# Tuning a minibinder against DinB

The target is the damage-inducible protein DinB from Sphingobacteriaceae.

Target sequence: MQSFRDKLDDLLNYTFIADKRIISVFESMTSPIPQAEALFSHVLNSQHIWVKRMQYEPQEYERFQHHSVSNFRQIQAENASLLRYCLDTYPLETRVSYANSQGEEFTDAVGDILFHVINHSTYHRAQIASIFRKGGYQPPVTDYIFMKREGLL

Starting binder sequence: QEDPEALYRQIMSYARKLPNADYLIRLARRAFRRVRRLAKKDPDVAEYYFAQLRGILKRLRAEYRRQQQ

Predicted starting complex, target first:
């Protein structure tokens, strides 16, 4: 029986691989799509902000800050490493206190934060795939179960 | 470029030194199997799992030094 922590590890690995495939499409573009770049930048910023909240460190990126495609791989790799560190280090029931940009205070469990990061990336990845199709680019295959069959997870 | 097998052996050496590190050792075994399986099939994904091994070793070293203090 796989534990909840082991499932979160599996899903973080999935999220990394799926988002890496999205980055590969961005890197292949000859006609950039700024709307898609803004959404993926937001995905990367959100991952970064949640890591910084769990570590009680100041964020370096704003929620909607734009990143160049050439920086996507580096930021993604850093986020993935730090998200894994948080998963491996904190009990999932650990409470994290933080404030949003309006100063409202919240407290959430590490396990819920990690699930949110996974879910948030998946939500926006679907939006990005739709934008890719409209722009004439083939979205990558990112079905979770196919990656399991291929032994990627 | 460090050899994944050498890195894995370094990680496993901490199983005797840190008897409370069973979770990290289990994670390392899984990651190492993925590195070996994927090295030729998908080198970029294999590198992602290899980076996990490096992170585990770094954490084991830090924990060991903490216990020596």
């Amino acid at each position: 029986m796989q534990s909840f922590r082991d499932k979160l590890d599996d899903l973080l690995n999935y999220t990394f691989i799926a988002d890496k495939r999205i980055i590969s499409v961005f890197e292949s573009m000859t006609s950039p799509i700024p709307q898609a770049e803004a959404l993926f930048s937001h995905v990367l910023n959100s991952q970064h902000i949640w890591v910084k909240r769990m570590q009680y460190e100041p964020q370096e990126y704003e929620r909607f800050q734009h990143h160049s495609v050439s920086n996507f791989r580096q930021i993604q790799a850093e986020n993935a490493s730090l998200l894994r560190y948080c998963l491996d280090t904190y009990p999932l029931e650990t409470r994290v206190s933080y404030a949003n940009s309006q100063g409202e205070e919240f407290t959430d469990a590490v396990g819920d934060i990690l699930f949110h990061v996974i879910n948030h990336s998946t939500y926006h990845r679907a939006q990005i795939a739709s934008i890719f199709r409209k722009g004439g680019y083939q979205p990558p295959v990112t079905d979770y179960i196919f990656m399991k069959r291929e032994g990627l997870l | 470029q460090e050899d994944p097998e050498a890195l894995y052996r370094q990680i496993m050496s901490y199983a005797r030194k840190l008897p409370n590190a069973d979770y990290l050792i289990r994670l390392a075994r899984r990651a190492f199997r993925r590195v070996r399986r994927l090295a030729k099939k998908d080198p970029d994904v294999a590198e992602y799992y290899f980076a996990q091994l490096r992170g585990i070793l770094k954490r084991l070293r830090a924990e060991y030094r903490r216990q020596q203090q």

Every structure and every change in binding described here is a computed prediction rather than a measurement.

## Step 1: Arg26Tyr/Tyr48Lys

The binder's Arg26, on helix 2, has no steady target contact. Its Tyr48, on helix 3, hydrogen-bonds to the target's Asn13 and Arg84 and packs against Asn13 and Phe16. Relative to the starting design, our baseline, Arg26Tyr/Tyr48Lys makes the predicted interaction much weaker.

No reliable bound structure emerges. Lysine probably cannot replace the ring and would bring positive charge near the target's Arg84, though either mutation could contribute.

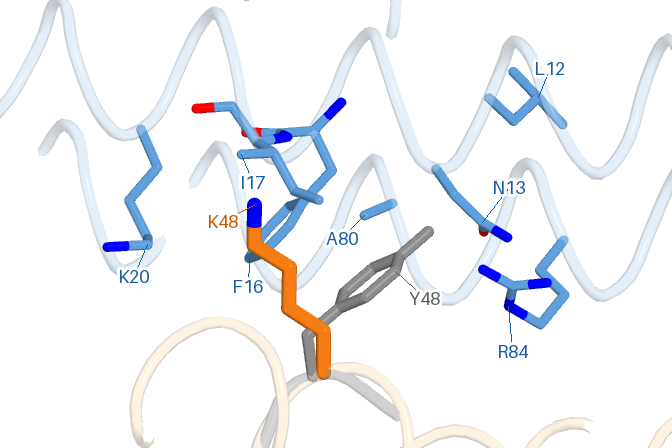
Tyr48Lys overlaid on the baseline pose near target Asn13, Phe16 and Arg84, with the old side chain gray, the new one orange and target residues blue. Only one of the repeated predictions is pictured each time, with dashes for its possible hydrogen bonds; the discussion ignores those that don't recur across predictions.

## Step 2: Arg34Asp

The binder's Arg34, on helix 2, lies against the target's last residue, Leu153, and hydrogen-bonds to its backbone. With Arg34Asp, predicted affinity falls.

Aspartate makes no lasting contact, and the binder's Arg30 now sits near the like-charged target Arg84. A short acid is probably ill-suited to reaching backbone oxygens or donating hydrogen bonds to them.

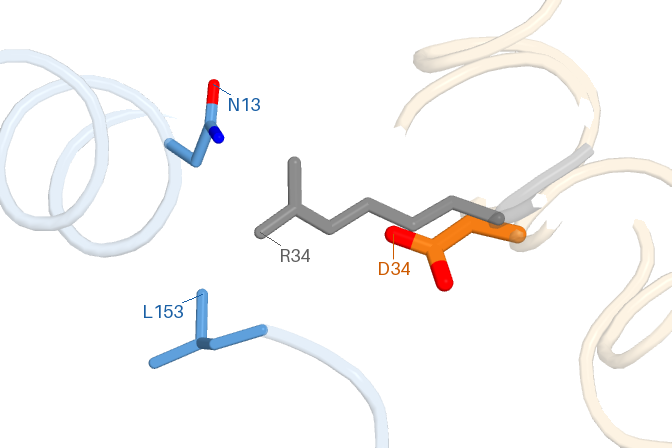
Arg34Asp with target Asn13 and Leu153.

## Step 3: Val45Asp/Tyr48Gln

On binder helix 3, Val45 packs against the target's Ile17 and Leu152, next to Tyr48 on target Asn13 and Phe16. If Val45Asp/Tyr48Gln is introduced, the target is expected to find the binder a far looser partner.

The model cannot place the binder with confidence. Putting a charge against hydrophobic residues and removing a ring are both plausible causes.

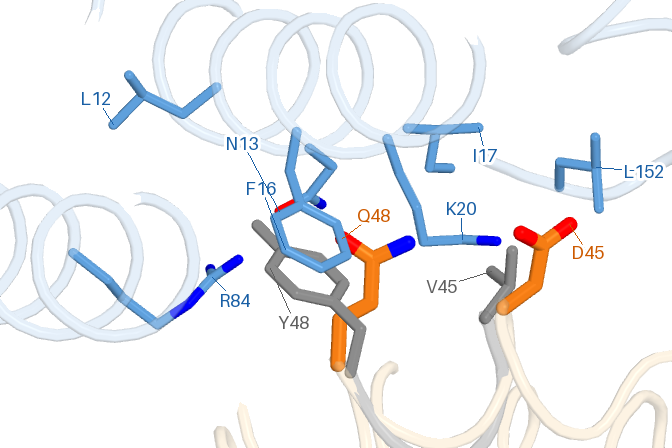
Val45Asp/Tyr48Gln overlaid on the baseline pose near target Asn13, Phe16, Ile17 and Leu152.

## Step 4: Arg37Ile/Tyr49Ile

The binder's Arg37 (helix 2) and Tyr49 (helix 3) hydrogen-bond to the backbones of target Gly151 and Leu152, respectively. Tyr49 also packs against target Asn13 and Leu152. Modeling suggests that, upon Arg37Ile/Tyr49Ile, the binder loses a great deal of affinity.

The bound arrangement becomes uncertain. Isoleucine side chains cannot form hydrogen bonds, so the pair likely loosens the hold on the target's tail.

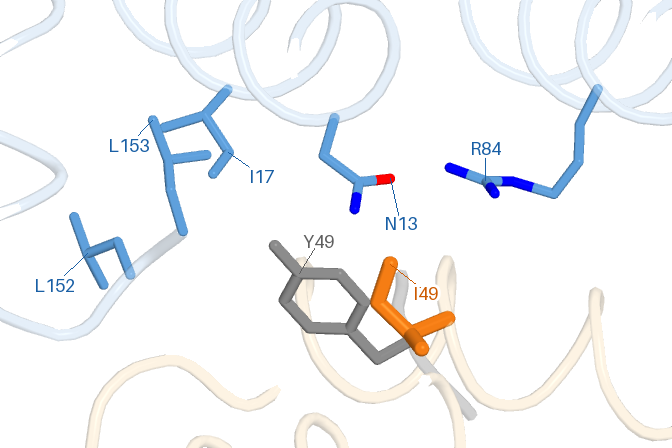
Tyr49Ile with target Asn13, Leu152 and Leu153.

## Step 5: Arg26Tyr/Val45Leu

The binder's Arg26 lacks a steady partner, while its Val45 rests on target Ile17 and Leu152. Compared with the baseline, Arg26Tyr/Val45Leu makes the computed interaction much weaker.

No trustworthy complex is found. Leucine keeps the hydrophobic character of valine, and the contacts offer no clear explanation.

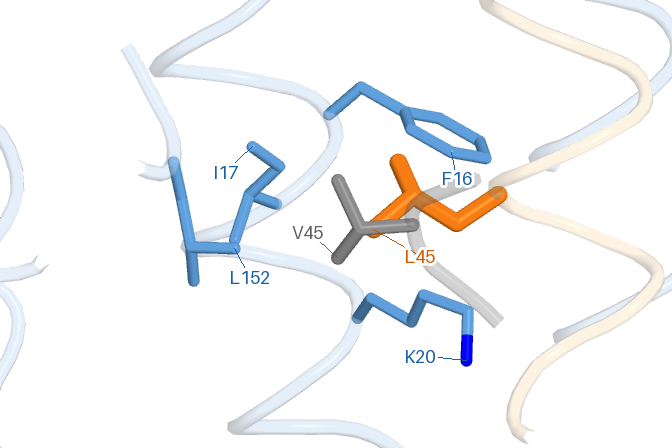
Val45Leu with target Phe16, Ile17 and Leu152.

## Step 6: Glu63Arg

The binder's Glu63, late in helix 3, has no persistent target contact. With Glu63Arg, predicted affinity rises, and this variant becomes the baseline.

Arginine makes no steady contact in this model either. The charge reversal may suit the nearby acidic target Asp88, but that is conjecture.

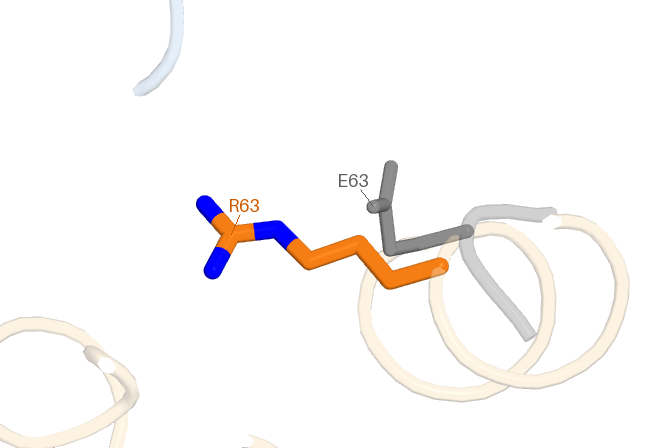
Glu63Arg, with no target residue close enough to be drawn.

## Step 7: Arg34His/Tyr49Pro

The binder's Arg34 and Tyr49 hydrogen-bond to the backbones of target Leu153 and Leu152, and Tyr49 also leans on target Asn13. If Arg34His/Tyr49Pro is built in, the target is predicted to find the binder a much looser partner.

No convincing binding mode remains. Proline probably distorts helix 3, and histidine lacks arginine's reach.

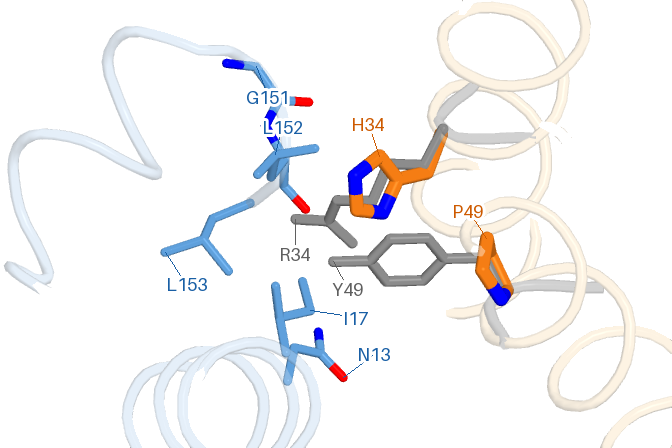
Arg34His/Tyr49Pro overlaid on the baseline pose near target Asn13, Leu152 and Leu153.

## Step 8: Arg30His/Arg34Val

On binder helix 2, Arg30 forms salt bridges with target Asp6 and Asp9, and Arg34 holds target Leu153. Modeling suggests that Arg30His/Arg34Val costs the binder much of its affinity.

The binder's placement is unreliable. Removing two long, positive side chains beside an acidic patch and the chain's end is a likely cause, though their shares cannot be separated.

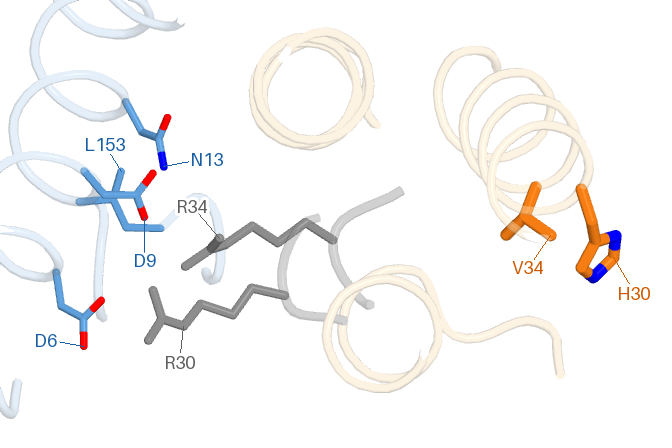
Arg30His/Arg34Val overlaid on the baseline pose near target Asp6, Asp9 and Leu153.

## Step 9: Arg30Lys/Arg59Ile

The binder's Arg30 pairs with target Asp6 and Asp9. Its Arg59, on helix 3, meets target Asp88 through packing, a salt bridge and a backbone hydrogen bond. Relative to the baseline, Arg30Lys/Arg59Ile makes the predicted interaction stronger, and both mutations carry forward.

Lys30 only grazes target Asp6, while Ile59 packs against target Tyr85 and Thr89. Hydrogen bonds from binder Tyr23 to target Asp88 and from binder Arg34 to target Leu153 also disappear. The new hydrophobic packing may outweigh these exposed polar contacts, but neither mutation is tested alone.

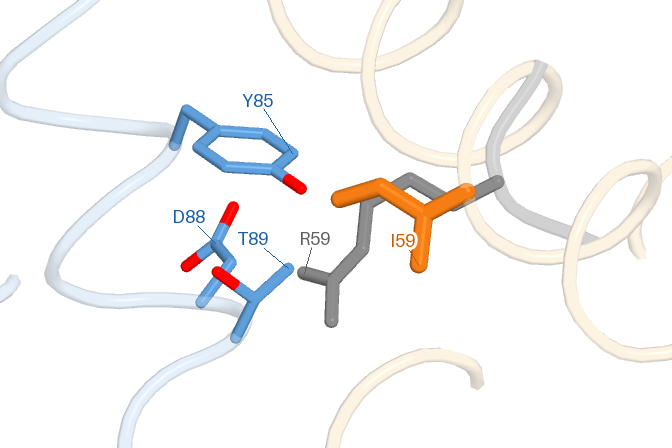
Arg59Ile with target Tyr85, Asp88 and Thr89.

## Step 10: Tyr23Ile

The binder's Tyr23, on helix 2, packs against target Arg5. With Tyr23Ile, computed affinity falls sharply.

The model settles on no dependable pose. Isoleucine is shorter and branches beside the backbone, so it may fit this surface poorly.

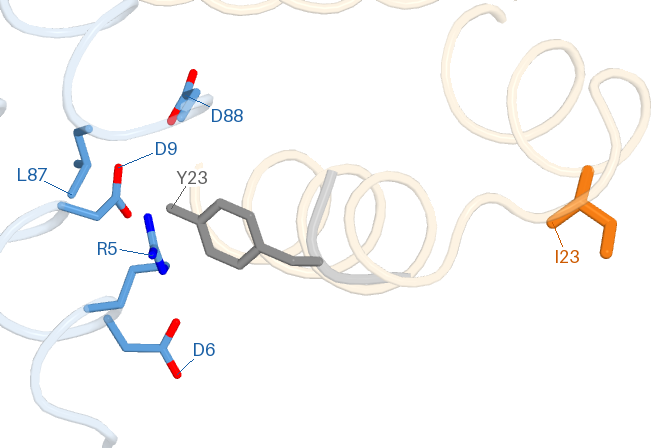
Tyr23Ile overlaid on the baseline pose near target Arg5, Asp9 and Asp88.

## Step 11: Tyr23Ile/Ile25Val

The binder's Tyr23 rests on target Arg5, while Ile25, on the same helix, has no regular partner. If Tyr23Ile/Ile25Val is introduced, the target is expected to find the binder a far looser partner.

Ile23 still touches target Arg5, Val25 makes no steady contact, and binder Arg34 regains its hydrogen bond to target Leu153. These contacts do not explain the drop, but step 10 points to Ile23.

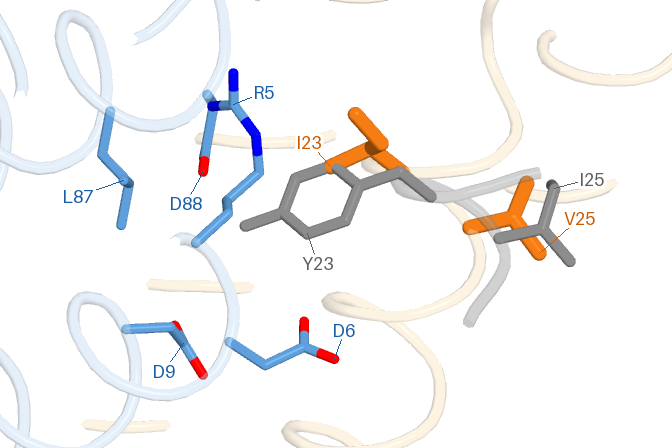
Tyr23Ile/Ile25Val with target Arg5, Asp9 and Asp88.

## Step 12: Leu27Ser/Lys40Asp

On binder helix 2, Leu27 only brushes target Asp9, Arg84 and Asp88, and Lys40 has no steady contact. Modeling suggests that, upon Leu27Ser/Lys40Asp, the binder gains affinity. This becomes the baseline.

Ser27 hydrogen-bonds to target Asp9, while Asp40 stays unengaged. Binder Tyr23 recovers its hydrogen bond to target Asp88, and binder Gln52 packs against target Arg84. A small hydroxyl plausibly suits this charged patch better than leucine does, although Asp40 may also contribute.

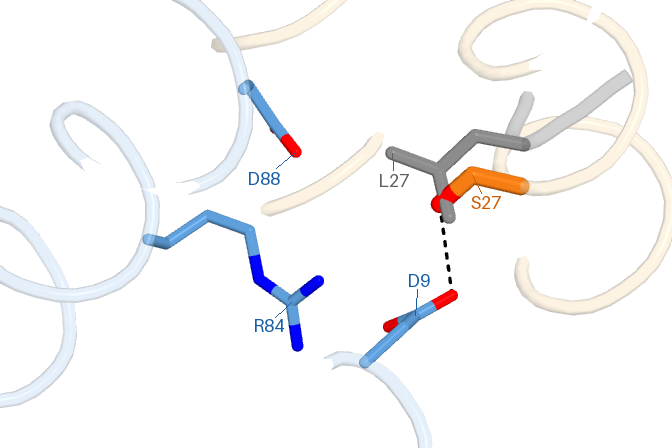
Leu27Ser with target Asp9, Arg84 and Asp88.

## Step 13: Tyr23Phe

The binder's Tyr23 now packs against target Arg5, Asp9 and Asp88 and hydrogen-bonds to Asp88. Tyr23Phe makes the predicted interaction neither clearly stronger nor weaker, so the baseline stands.

Phenylalanine keeps that packing and adds target Asp6 and Leu87. The hydroxyl appears dispensable, perhaps because the ring covers enough surface.

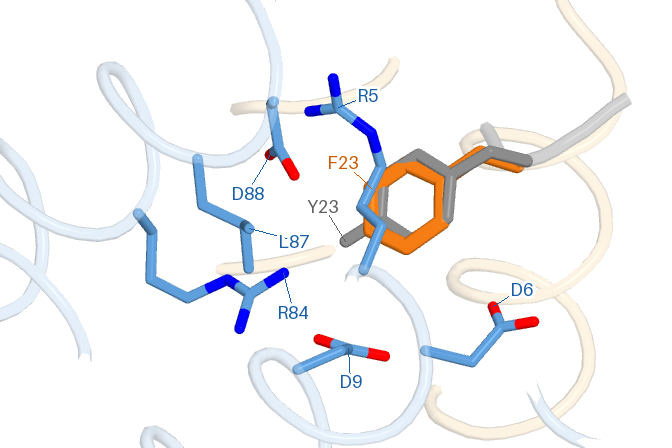
Tyr23Phe with target Arg5, Asp6, Asp9, Leu87 and Asp88.

## Step 14: Val45Leu

The binder's Val45 packs against target Ile17. With Val45Leu, predicted affinity stays about where it was, and valine is kept.

Leucine also reaches target Phe16. Binder Arg34 gains contacts with target Gly151 and Leu152, and binder Asp42 pairs with target Lys20. However, binder Leu38 and Tyr49 stop packing on target Leu152, as does binder Asp44 on target Lys20. These shifts seem to cancel, so the loss in step 5 probably reflects the pairing with Arg26Tyr or the earlier background.

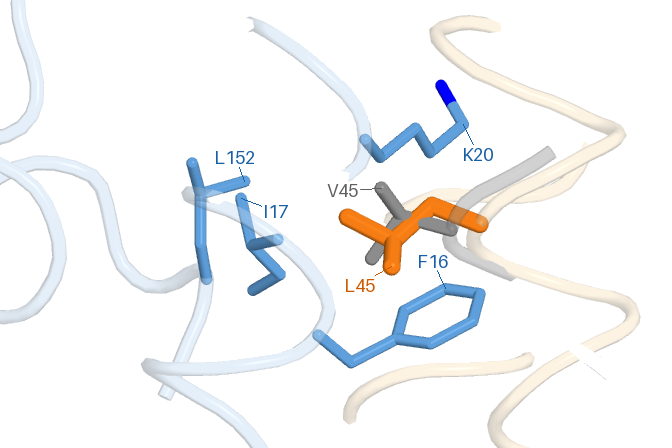
Val45Leu with target Phe16, Ile17, Lys20 and Leu152.

## Step 15: Lys30Met/Tyr48Lys

The binder's Lys30 lightly touches target Gln2 and Asp6. Its Tyr48 hydrogen-bonds to target Asn13 and packs against Asn13 and Phe16. If Lys30Met/Tyr48Lys is introduced, the target is predicted to find the binder a much looser partner.

No credible complex results. Since Lys30 touches so little, losing Tyr48 is the likelier cause, consistent with steps 1 and 3.

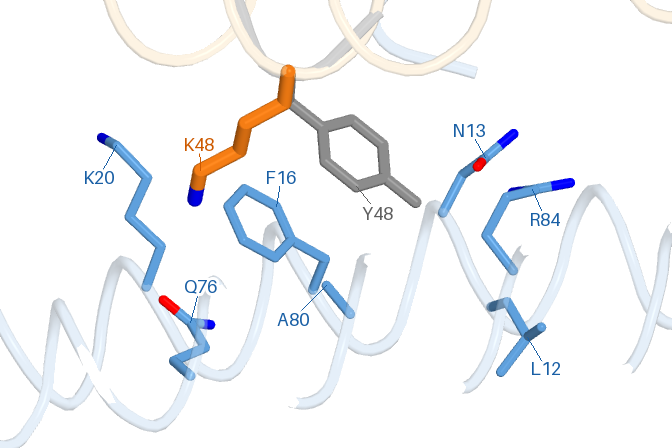
Tyr48Lys overlaid on the baseline pose near target Asn13, Phe16 and Arg84.

## Step 16: Tyr23Met/Arg26Tyr

The binder's Tyr23 contacts target Arg5, Asp9 and Asp88, and its Arg26 now forms a salt bridge with target Asp6. Modeling suggests that, upon Tyr23Met/Arg26Tyr, the binder roughly retains its affinity. The baseline is unchanged.

Met23 packs against target Thr89, and Tyr26 both packs on and hydrogen-bonds to target Asp6. Binder Ser27 and Arg34 gain polar contacts with target Asp88 and Asp9, respectively, while some packing on target Lys20, Gly151 and Leu153 is lost. Flexible methionine may allow an adjustment that isoleucine does not.

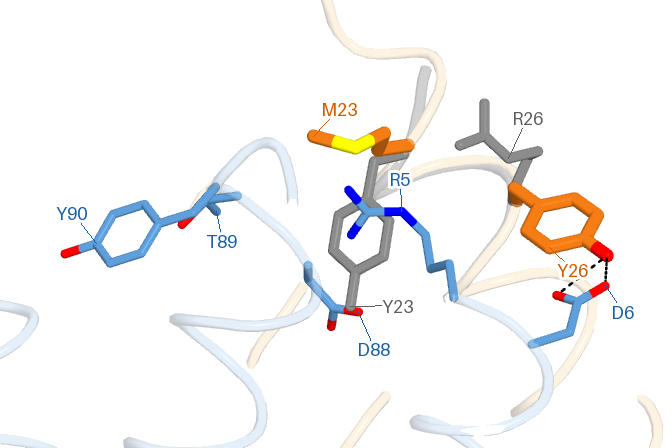
Tyr23Met/Arg26Tyr, with the old binder overlaid on the new pose, near target Arg5, Asp6, Asp88 and Thr89.

## What DinB wants from a binder

The best design comes from step 12 and carries Leu27Ser/Arg30Lys/Lys40Asp/Arg59Ile/Glu63Arg. It is predicted to bind far better than the start, with a confidently modeled interface.

Final binder sequence: QEDPEALYRQIMSYARKLPNADYLIRSARKAFRRVRRLADKDPDVAEYYFAQLRGILKILRARYRRQQQ

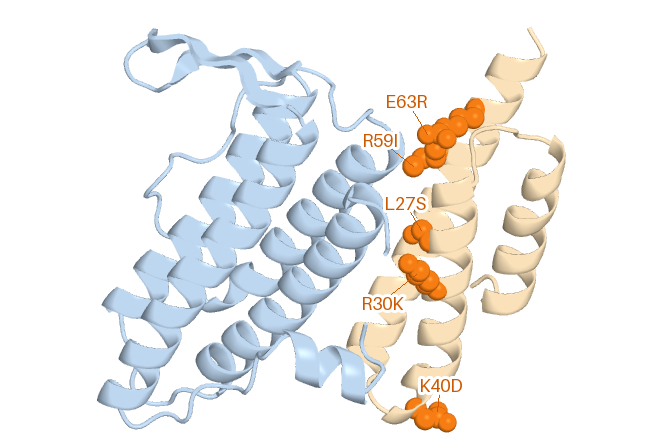
The final complex, with the target pale blue, the binder pale orange and the side chains that differ from the start as orange spheres.

On binder helix 3, the predictions favor tyrosines at 48 and 49, against target Asn13, Phe16 and Leu152, although neither is ever replaced alone. Position 45 suits valine or, in the final background, leucine against target Ile17. The favored design also has hydrophobic Ile59 on target Tyr85 and Thr89, and Arg63, which in the final model hydrogen-bonds to the backbone of target Asp88.

On binder helix 2, the predictions favor Arg34 reaching the target's tail and a small polar residue at 27 beside target Asp9, the latter tested only with Lys40Asp. Position 23 accepts tyrosine or phenylalanine, or methionine alongside Tyr26.

They argue against isoleucine at binder position 23, aspartate at 34, and combinations that remove either tyrosine of helix 3 or put a charge at 45.